# Fitting a minibinder to a helical site of mixed chemistry

A helical surface that mixes leucines with lysines, arginines and glutamines poses an awkward problem: a binder has to cover nonpolar side chains while leaving the polar groups beside them with either water or a partner. Here that surface belongs to a type I restriction modification DNA specificity domain-containing protein from Bacillales, and the binder is a helical miniprotein of 63 residues.

Target sequence: MLKDYVNYQSGTLIQRLEVDESDLGHRYMVYDQNMLDIDLGLTIDDTYQPRVIKLKDTSRATATVVRKDDIVISMMTGQCTLVSARHDGSILPYNYTKIEVTSDLLEPAFLVYWFQLAPEVQSQYKQYMQGGSTIKKLTHQQLKSLYITLPSIERQQLIGQIGIKEKQLNILKQRQSRLKKQFLSNTLFKEDN

Starting binder: MKTLEELLAVPQEIIETEGELADEVEALPAGGNPKPKAMYLKMIYEDRQANKEFAEELKEMLA

Backbone model:
Amino acid sequence: MLKDYVNYQSGTLIQRLEVDESDLGHRYMVYDQNMLDIDLGLTIDDTYQPRVIKLKDTSRATATVVRKDDIVISMMTGQCTLVSARHDGSILPYNYTKIEVTSDLLEPAFLVYWFQLAPEVQSQYKQYMQGGSTIKKLTHQQLKSLYITLPSIERQQLIGQIGIKEKQLNILKQRQSRLKKQFLSNTLFKEDN
Amino acid sequence: MKTLEELLAVPQEIIETEGELADEVEALPAGGNPKPKAMYLKMIYEDRQANKEFAEELKEMLA
């Protein structure tokens, strides 16, 4: 069972946090779908401006905060990622869950790639849908009920590194495509004097 | 000229990342059917070669 290797921490109900908009308030980015898309490598939006809130000290103590390399999963989509350095220190809203690996038998990067690509998790998601409506959401009970088959730690490490490199490569190729278009635009459509 | 220099740096990073990825994929056992692993590696090596050629063209343009 996945729950034997990890702890789950639900995100925070943002509306219950006490805001301090003075200069004394502590600033936090609020994690959202655009930030998840960036962390997944689905977009290279270098200009995206996350929502920022300022919190009182009392709310800081109760908020779920994510750091670089923390694992988060969207309860709305089931998409799972490692948090990038860019999004370090963000407050996690309630529609996300933080997953903390607590066992030496499970590699964090392997788990993320398992969620993204493994038929084993997709088969379990299909079973959840057969028991009810056609729903895209993941419940906390469904998440806690997942089982995982662990290969050797060496194989997990290889799979995790492959996943990291595939994401890195996808980002680089998106950047290359953008730069090629900029080059062609300037070269092919430059006006004569 | 900044755009050409930025464009040159990306193929070099792609070439390096693809080399490391191919090494890691080579380390995985193929299992019962070797064709999916072989096809994936072929795609990586073909893309890597294309980026090497592109990088050489860009270097000539910056020279």
């Amino acid at each position: 069972m996945l729950k034997d290797y990890v702890n789950y921490q639900s995100g925070t109900l943002i509306q219950r946090l006490e805001v301090d908009e003075s200069d004394l308030g502590h600033r936090y980015m609020v994690y959202d779908q655009n930030m998840l898309d960036i962390d997944l490598g689905l977009t290279i939006d270098d200009t995206y401006q996350p929502r920022v809130i300022k919190l009182k000290d009392t709310s800081r103590a109760t908020a779920t905060v994510v750091r670089k390399d923390d694992i988060v999963i969207s309860m709305m989509t089931g998409q799972c990622t490692l948090v990038s350095a860019r999004h370090d220190g963000s407050i996690l809203p309630y529609n996300y869950t933080k997953i903390e690996v607590t066992s030496d038998l499970l590699e964090p990067a392997f788990l993320v790639y398992w969620f993204q690509l493994a038929p084993e998790v997709q088969s379990q998601y299909k079973q959840y849908m057969q028991g009810g409506s056609t729903i895209k959401k993941l419940t906390h009970q469904q998440l806690k009920s997942l089982y995982i088959t662990l290969p050797s730690i060496e194989r997990q490490q290889l799979i995790g590194q492959i996943g990291i490199k595939e994401k890195q490569l996808n980002i680089l190729k998106q950047r290359q495509s953008r730069l090629k278009k900029q080059f062609l635009s300037n070269t092919l459509f430059k006006e004569d004097n | 000229m900044k755009t050409l220099e930025e464009l040159l740096a990306v193929p070099q990073e792609i070439i390096e990342t693809e080399g490391e990825l191919a090494d890691e994929v080579e380390a995985l056992p193929a299992g019962g059917n070797p064709k999916p692993k072989a096809m994936y590696l072929k795609m990586i090596y073909e893309d890597r070669q294309a980026n090497k050629e592109f990088a050489e063209e860009l270097k000539e343009m910056l020279a």

All structures here are computed, and every statement about binding is a prediction drawn from a modeled interface, not a measurement. Each variant makes one change to the parent, the best design so far, and is compared with it. Residues with three-digit numbers belong to the target, and the rest to the binder.

## The ends of helix 1 and the region around target K173

Once A27Y is introduced, the design is predicted to bind more weakly. A27 sits at the end of helix 1, against target L158. With tyrosine there, the binder cannot be placed reliably on the target. The ring may be too large for the space alanine occupies, though without a dependable structure this is only an inference.

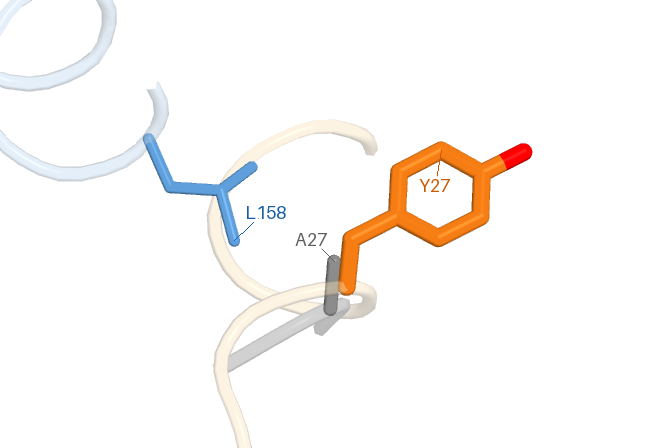
A27Y beside target L158, with the old side chain in gray, the new one in orange and target residues in blue. Only one of the repeated predictions is pictured each time, with dashes for its possible hydrogen bonds; some don't hold up in repeat predictions, and the text doesn't count them.

T3I, at the other end of helix 1, leaves predicted binding about as it is. Threonine only grazes target L179, whereas isoleucine rests against F183. The new nonpolar contact looks reasonable but brings no clear advantage, so T3 stays.

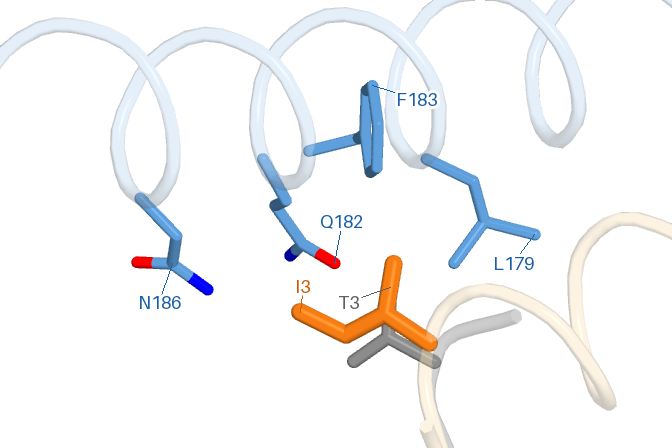
T3I with target L179, Q182, F183 and N186.

D47Y underperforms the parent in the model. From helix 2, D47 forms a salt bridge with target K173. Tyrosine removes the charge and adds bulk, and no trustworthy arrangement of the complex emerges. Either difference could be responsible.

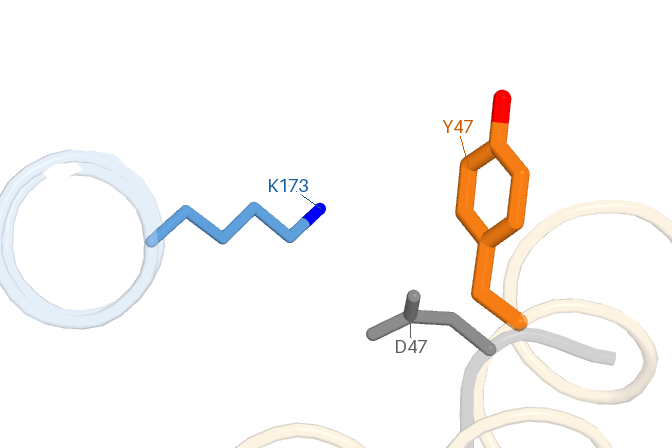
D47Y next to target K173.

With L7H in place, the binder is expected to hold neither more nor less tightly. L7, in helix 1, lies against target L179, while histidine finds no consistent partner. Binder E6 also loses touch with L179, but V10 picks it up, which may compensate. The starting design remains the parent.

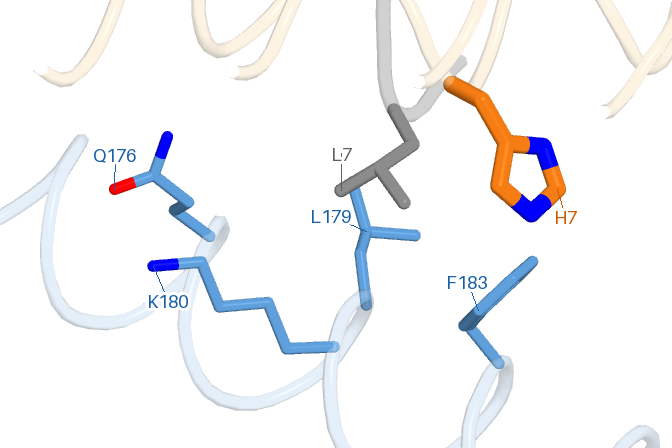
L7H among target Q176, L179, K180 and F183.

E18L strengthens predicted binding by a wide margin. In the middle of helix 1, E18 touches target L169 and forms a salt bridge with K173. Leucine keeps the L169 contact and gives up the bridge, while binder T3 gains a contact with Q182. A likely explanation is that L169 is better covered by a hydrocarbon than by a carboxylate, which is costly to withdraw from water, and that K173 already has a partner in D47. E18L is carried forward.

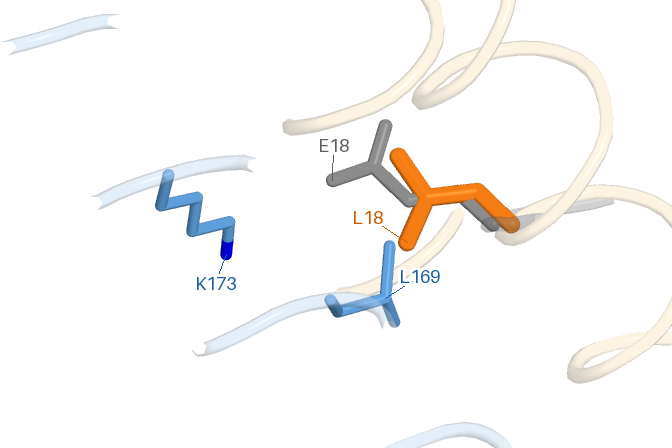
E18L with target L169 and K173.

## Around target Q176 and L179

Set against this new parent, V10T falls short in the prediction. V10, in helix 1, lies along target R175 and Q176. Threonine stays against Q176 and adds a hydrogen bond to it, but no longer meets R175. Binder I14 and F54 also gain contact with Q176, and M61 with F183. With these gains beside the loss, the contacts do not readily explain the result.

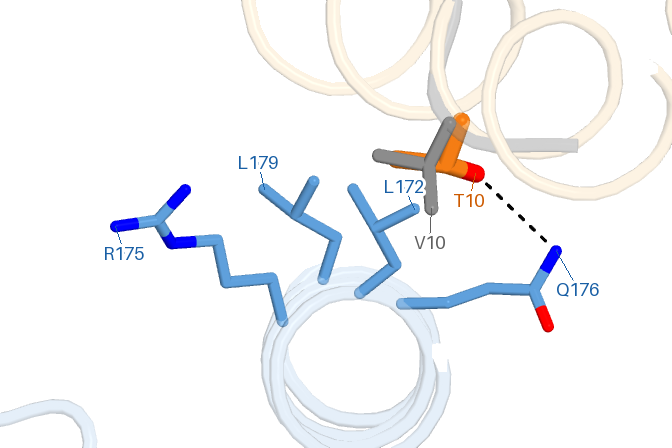
V10T with target L172, R175, Q176 and L179.

Once F54Q is introduced, modeled binding becomes weaker. The ring of F54, in helix 2, leans on target K180. Glutamine replaces that contact with hydrogen bonds to Q176 and K180, and binder M61 reaches F183. Lysine has a long hydrocarbon stem beneath its charge, and covering it may be worth more than hydrogen bonds that water can also supply.

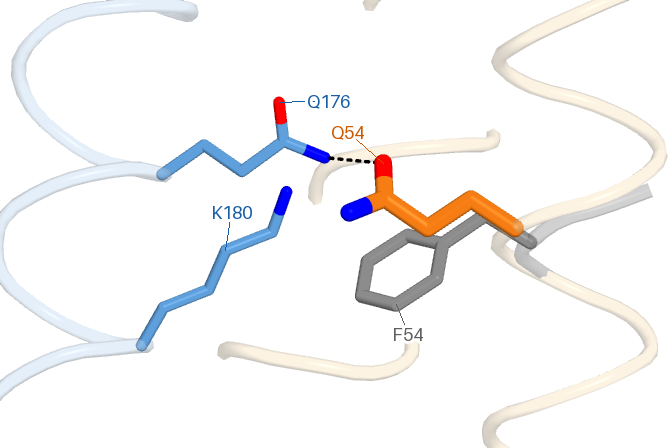
F54Q beside target Q176 and K180.

V10F lowers the predicted affinity. Phenylalanine retains valine's contacts with target R175 and Q176 and extends to L172 and L179. Earlier in the helix, however, T3 parts from Q182 and E6 from L179. The large ring may win its own contacts by displacing its neighbors, so a change needs to be judged across the whole interface.

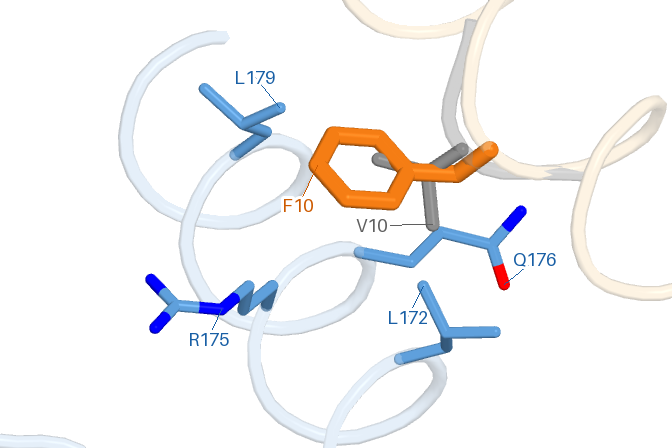
V10F among target L172, R175, Q176 and L179.

E6V is computed to perform far below the parent. Both glutamate and valine touch target L179, but the variant loses the contacts of binder T3 with Q182 and L7 with K180. Valine branches close to the backbone and suits a helix less well than glutamate, so it may unsettle the start of helix 1. Losing a negative charge near a basic stretch of the target could also contribute.

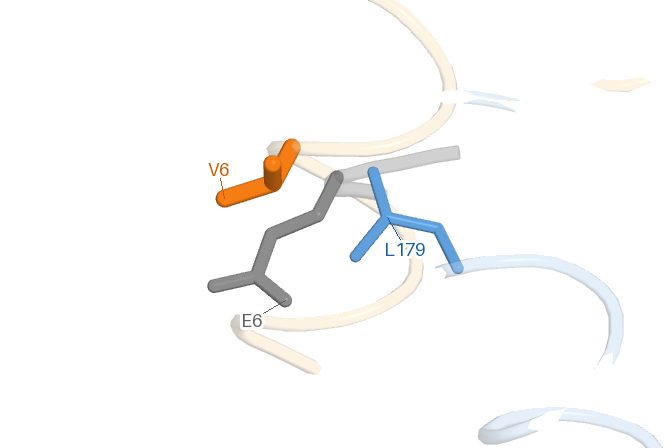
E6V next to target L179.

## Along helix 1 and across to helix 2

With A27V, the design becomes a weaker binder in the model. Valine meets target L158 just as alanine does, so the contacts reveal no cause. Taken with A27Y, the result suggests that this position prefers a small residue that readily forms a helix.

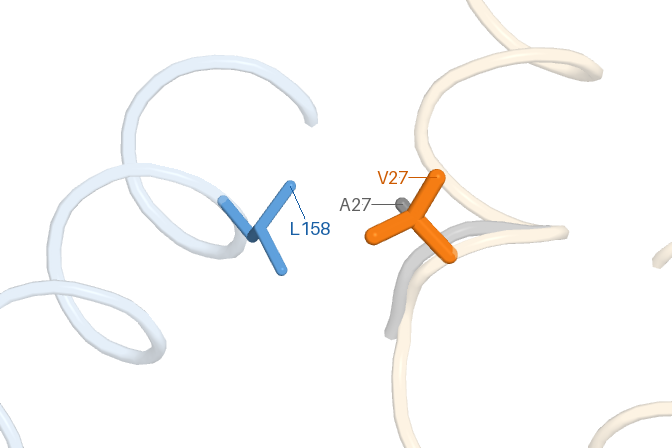
A27V beside target L158.

T17Q sharply weakens predicted binding. T17 nestles against target K165 and L169 in the middle of helix 1, and the glutamine variant yields no reliable binding geometry. A longer polar side chain may not fit where the helices run close together.

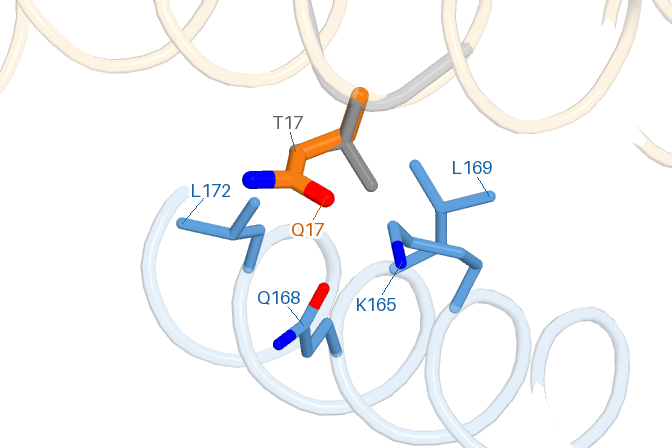
T17Q laid onto the parent's pose, with target K165, Q168, L169 and L172.

F54Y ranks below the parent in predicted binding. Tyrosine keeps the ring against target K180. Binder V10 gains L172 and M61 gains F183, while T3 loses Q182. These shifts offer no clear cause, but both replacements tried at position 54 add a polar group, which hints that a purely nonpolar side chain suits it better. The parent still carries only E18L.

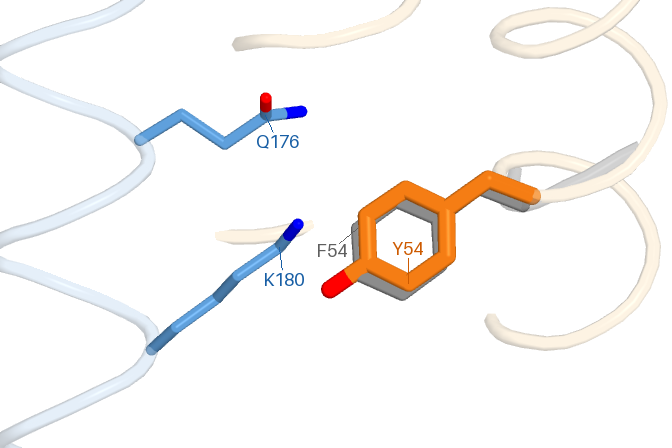
F54Y with target Q176 and K180.

## The patch around target L158 and the neighbors of Q176

Once E24I is introduced, the design is predicted to bind more tightly. E24, late in helix 1, touches target Q161 and forms a salt bridge with K165. Isoleucine lies against both and also reaches L158 and I162, while binder E20 takes over the bridge to K165. The gain plausibly comes from covering a nonpolar patch without leaving the lysine unpaired. The parent is now E18L/E24I.

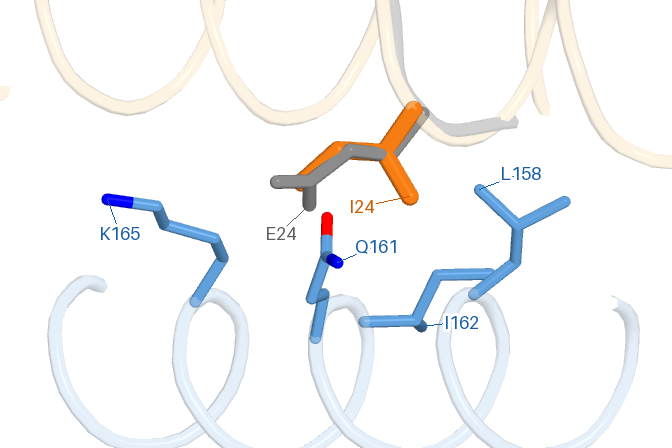
E24I among target L158, Q161, I162 and K165.

V10T, made on this parent, leaves computed binding essentially unchanged. Here valine contacts only target Q176. Threonine keeps that contact and adds a hydrogen bond, and binder I14 gains K173. The same change is unfavorable on the earlier parent, perhaps because valine has an R175 contact to lose there. In neither setting does the hydrogen bond bring a net benefit, and V10 stays.

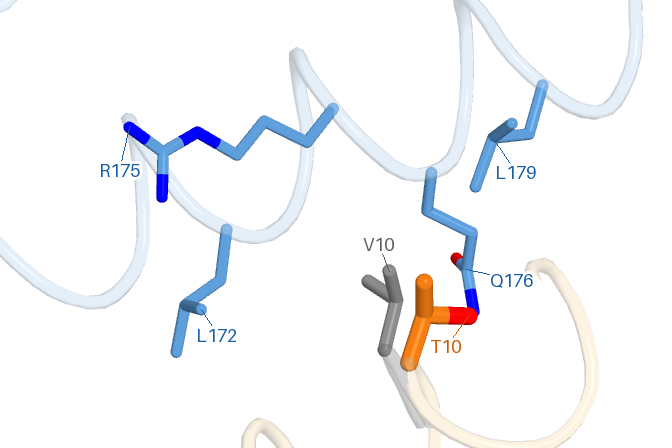
V10T in the E18L/E24I background, with target L172, R175, Q176 and L179.

L28K trails the parent by a large predicted margin. From the loop after helix 1, L28 rests on target R155 and L158. Lysine holds only L158, and binder I24 loses both L158 and I162. Farther away, L7 and M61 replace T3 on target F183, and I14 gains Q176. A positive charge beside R155 is probably repelled, which could loosen the adjoining nonpolar patch.

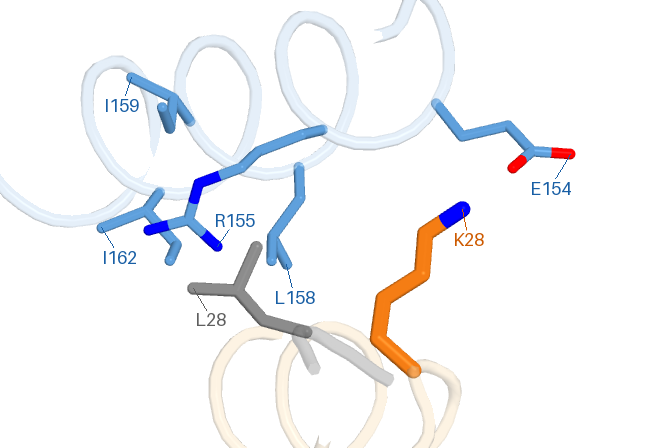
L28K with target E154, R155, L158, I159 and I162.

With P11T in place, the modeled complex becomes tighter. P11 lies within helix 1 and hardly reaches target Q176, whereas threonine forms a hydrogen bond to it. Binder V10 also gains L172, and I14 gains K173 and Q176. Proline lacks the backbone NH that a helix uses for hydrogen bonding, so the benefit may come from a more regular helix, from the new bond, or from both. The change is kept.

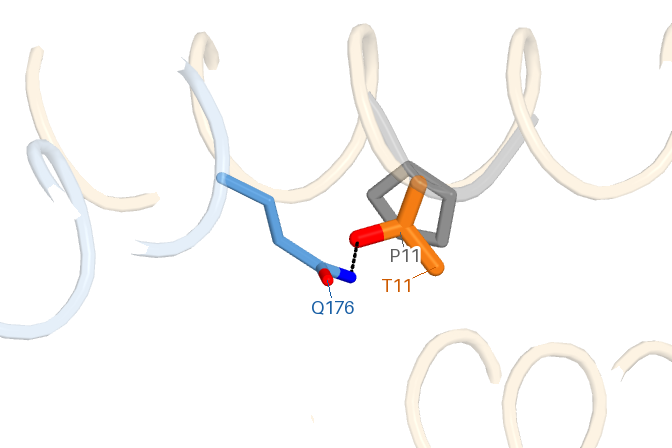
P11T beside target Q176.

## The whole interface

The best design of the series is P11T/E18L/E24I. It is predicted to bind far better than the starting design, and its interface is modeled with confidence.

Final binder: MKTLEELLAVTQEIIETLGELADIVEALPAGGNPKPKAMYLKMIYEDRQANKEFAEELKEMLA

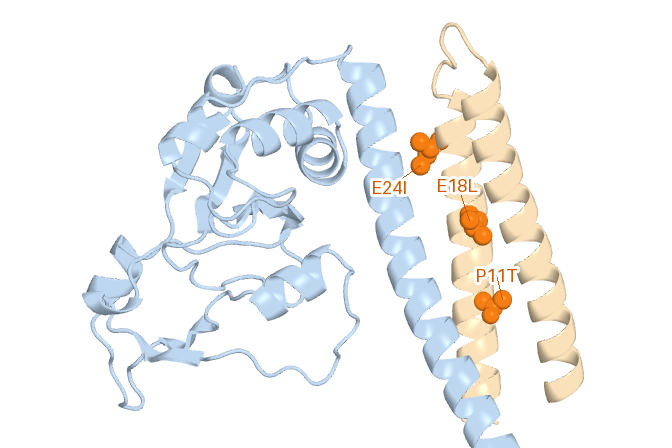
The final complex, with the target in pale blue, the binder in pale orange and the side chains changed by P11T/E18L/E24I as orange spheres.

The predictions favor a binder that lays a largely nonpolar stripe along this target. Leucine at position 18 covers target L169, and isoleucine at 24 joins L21, V25 and L28 over the patch formed by L158 and I162. V10 and I14 continue the stripe across L172, while L4 and M61 meet F183. Compact side chains are preferred at 10, 17 and 27, and phenylalanine at 54 suits target K180.

Polar partners flank this stripe in the favored model: binder E20 pairs with K165 and D47 with K173, Y40 hydrogen-bonds to E166, and T11 and N51 hydrogen-bond to Q176. Glutamate is preferred to valine at position 6, while positions 3 and 7 each tolerate the one replacement tried.

The predictions argue against added bulk at the compact positions, proline at 11, a positive charge next to target R155, and polar replacements for F54. They favor exchanging an acidic residue for a nonpolar one where the new side chain lands on the target's nonpolar surface and the nearby lysine still has another acidic partner.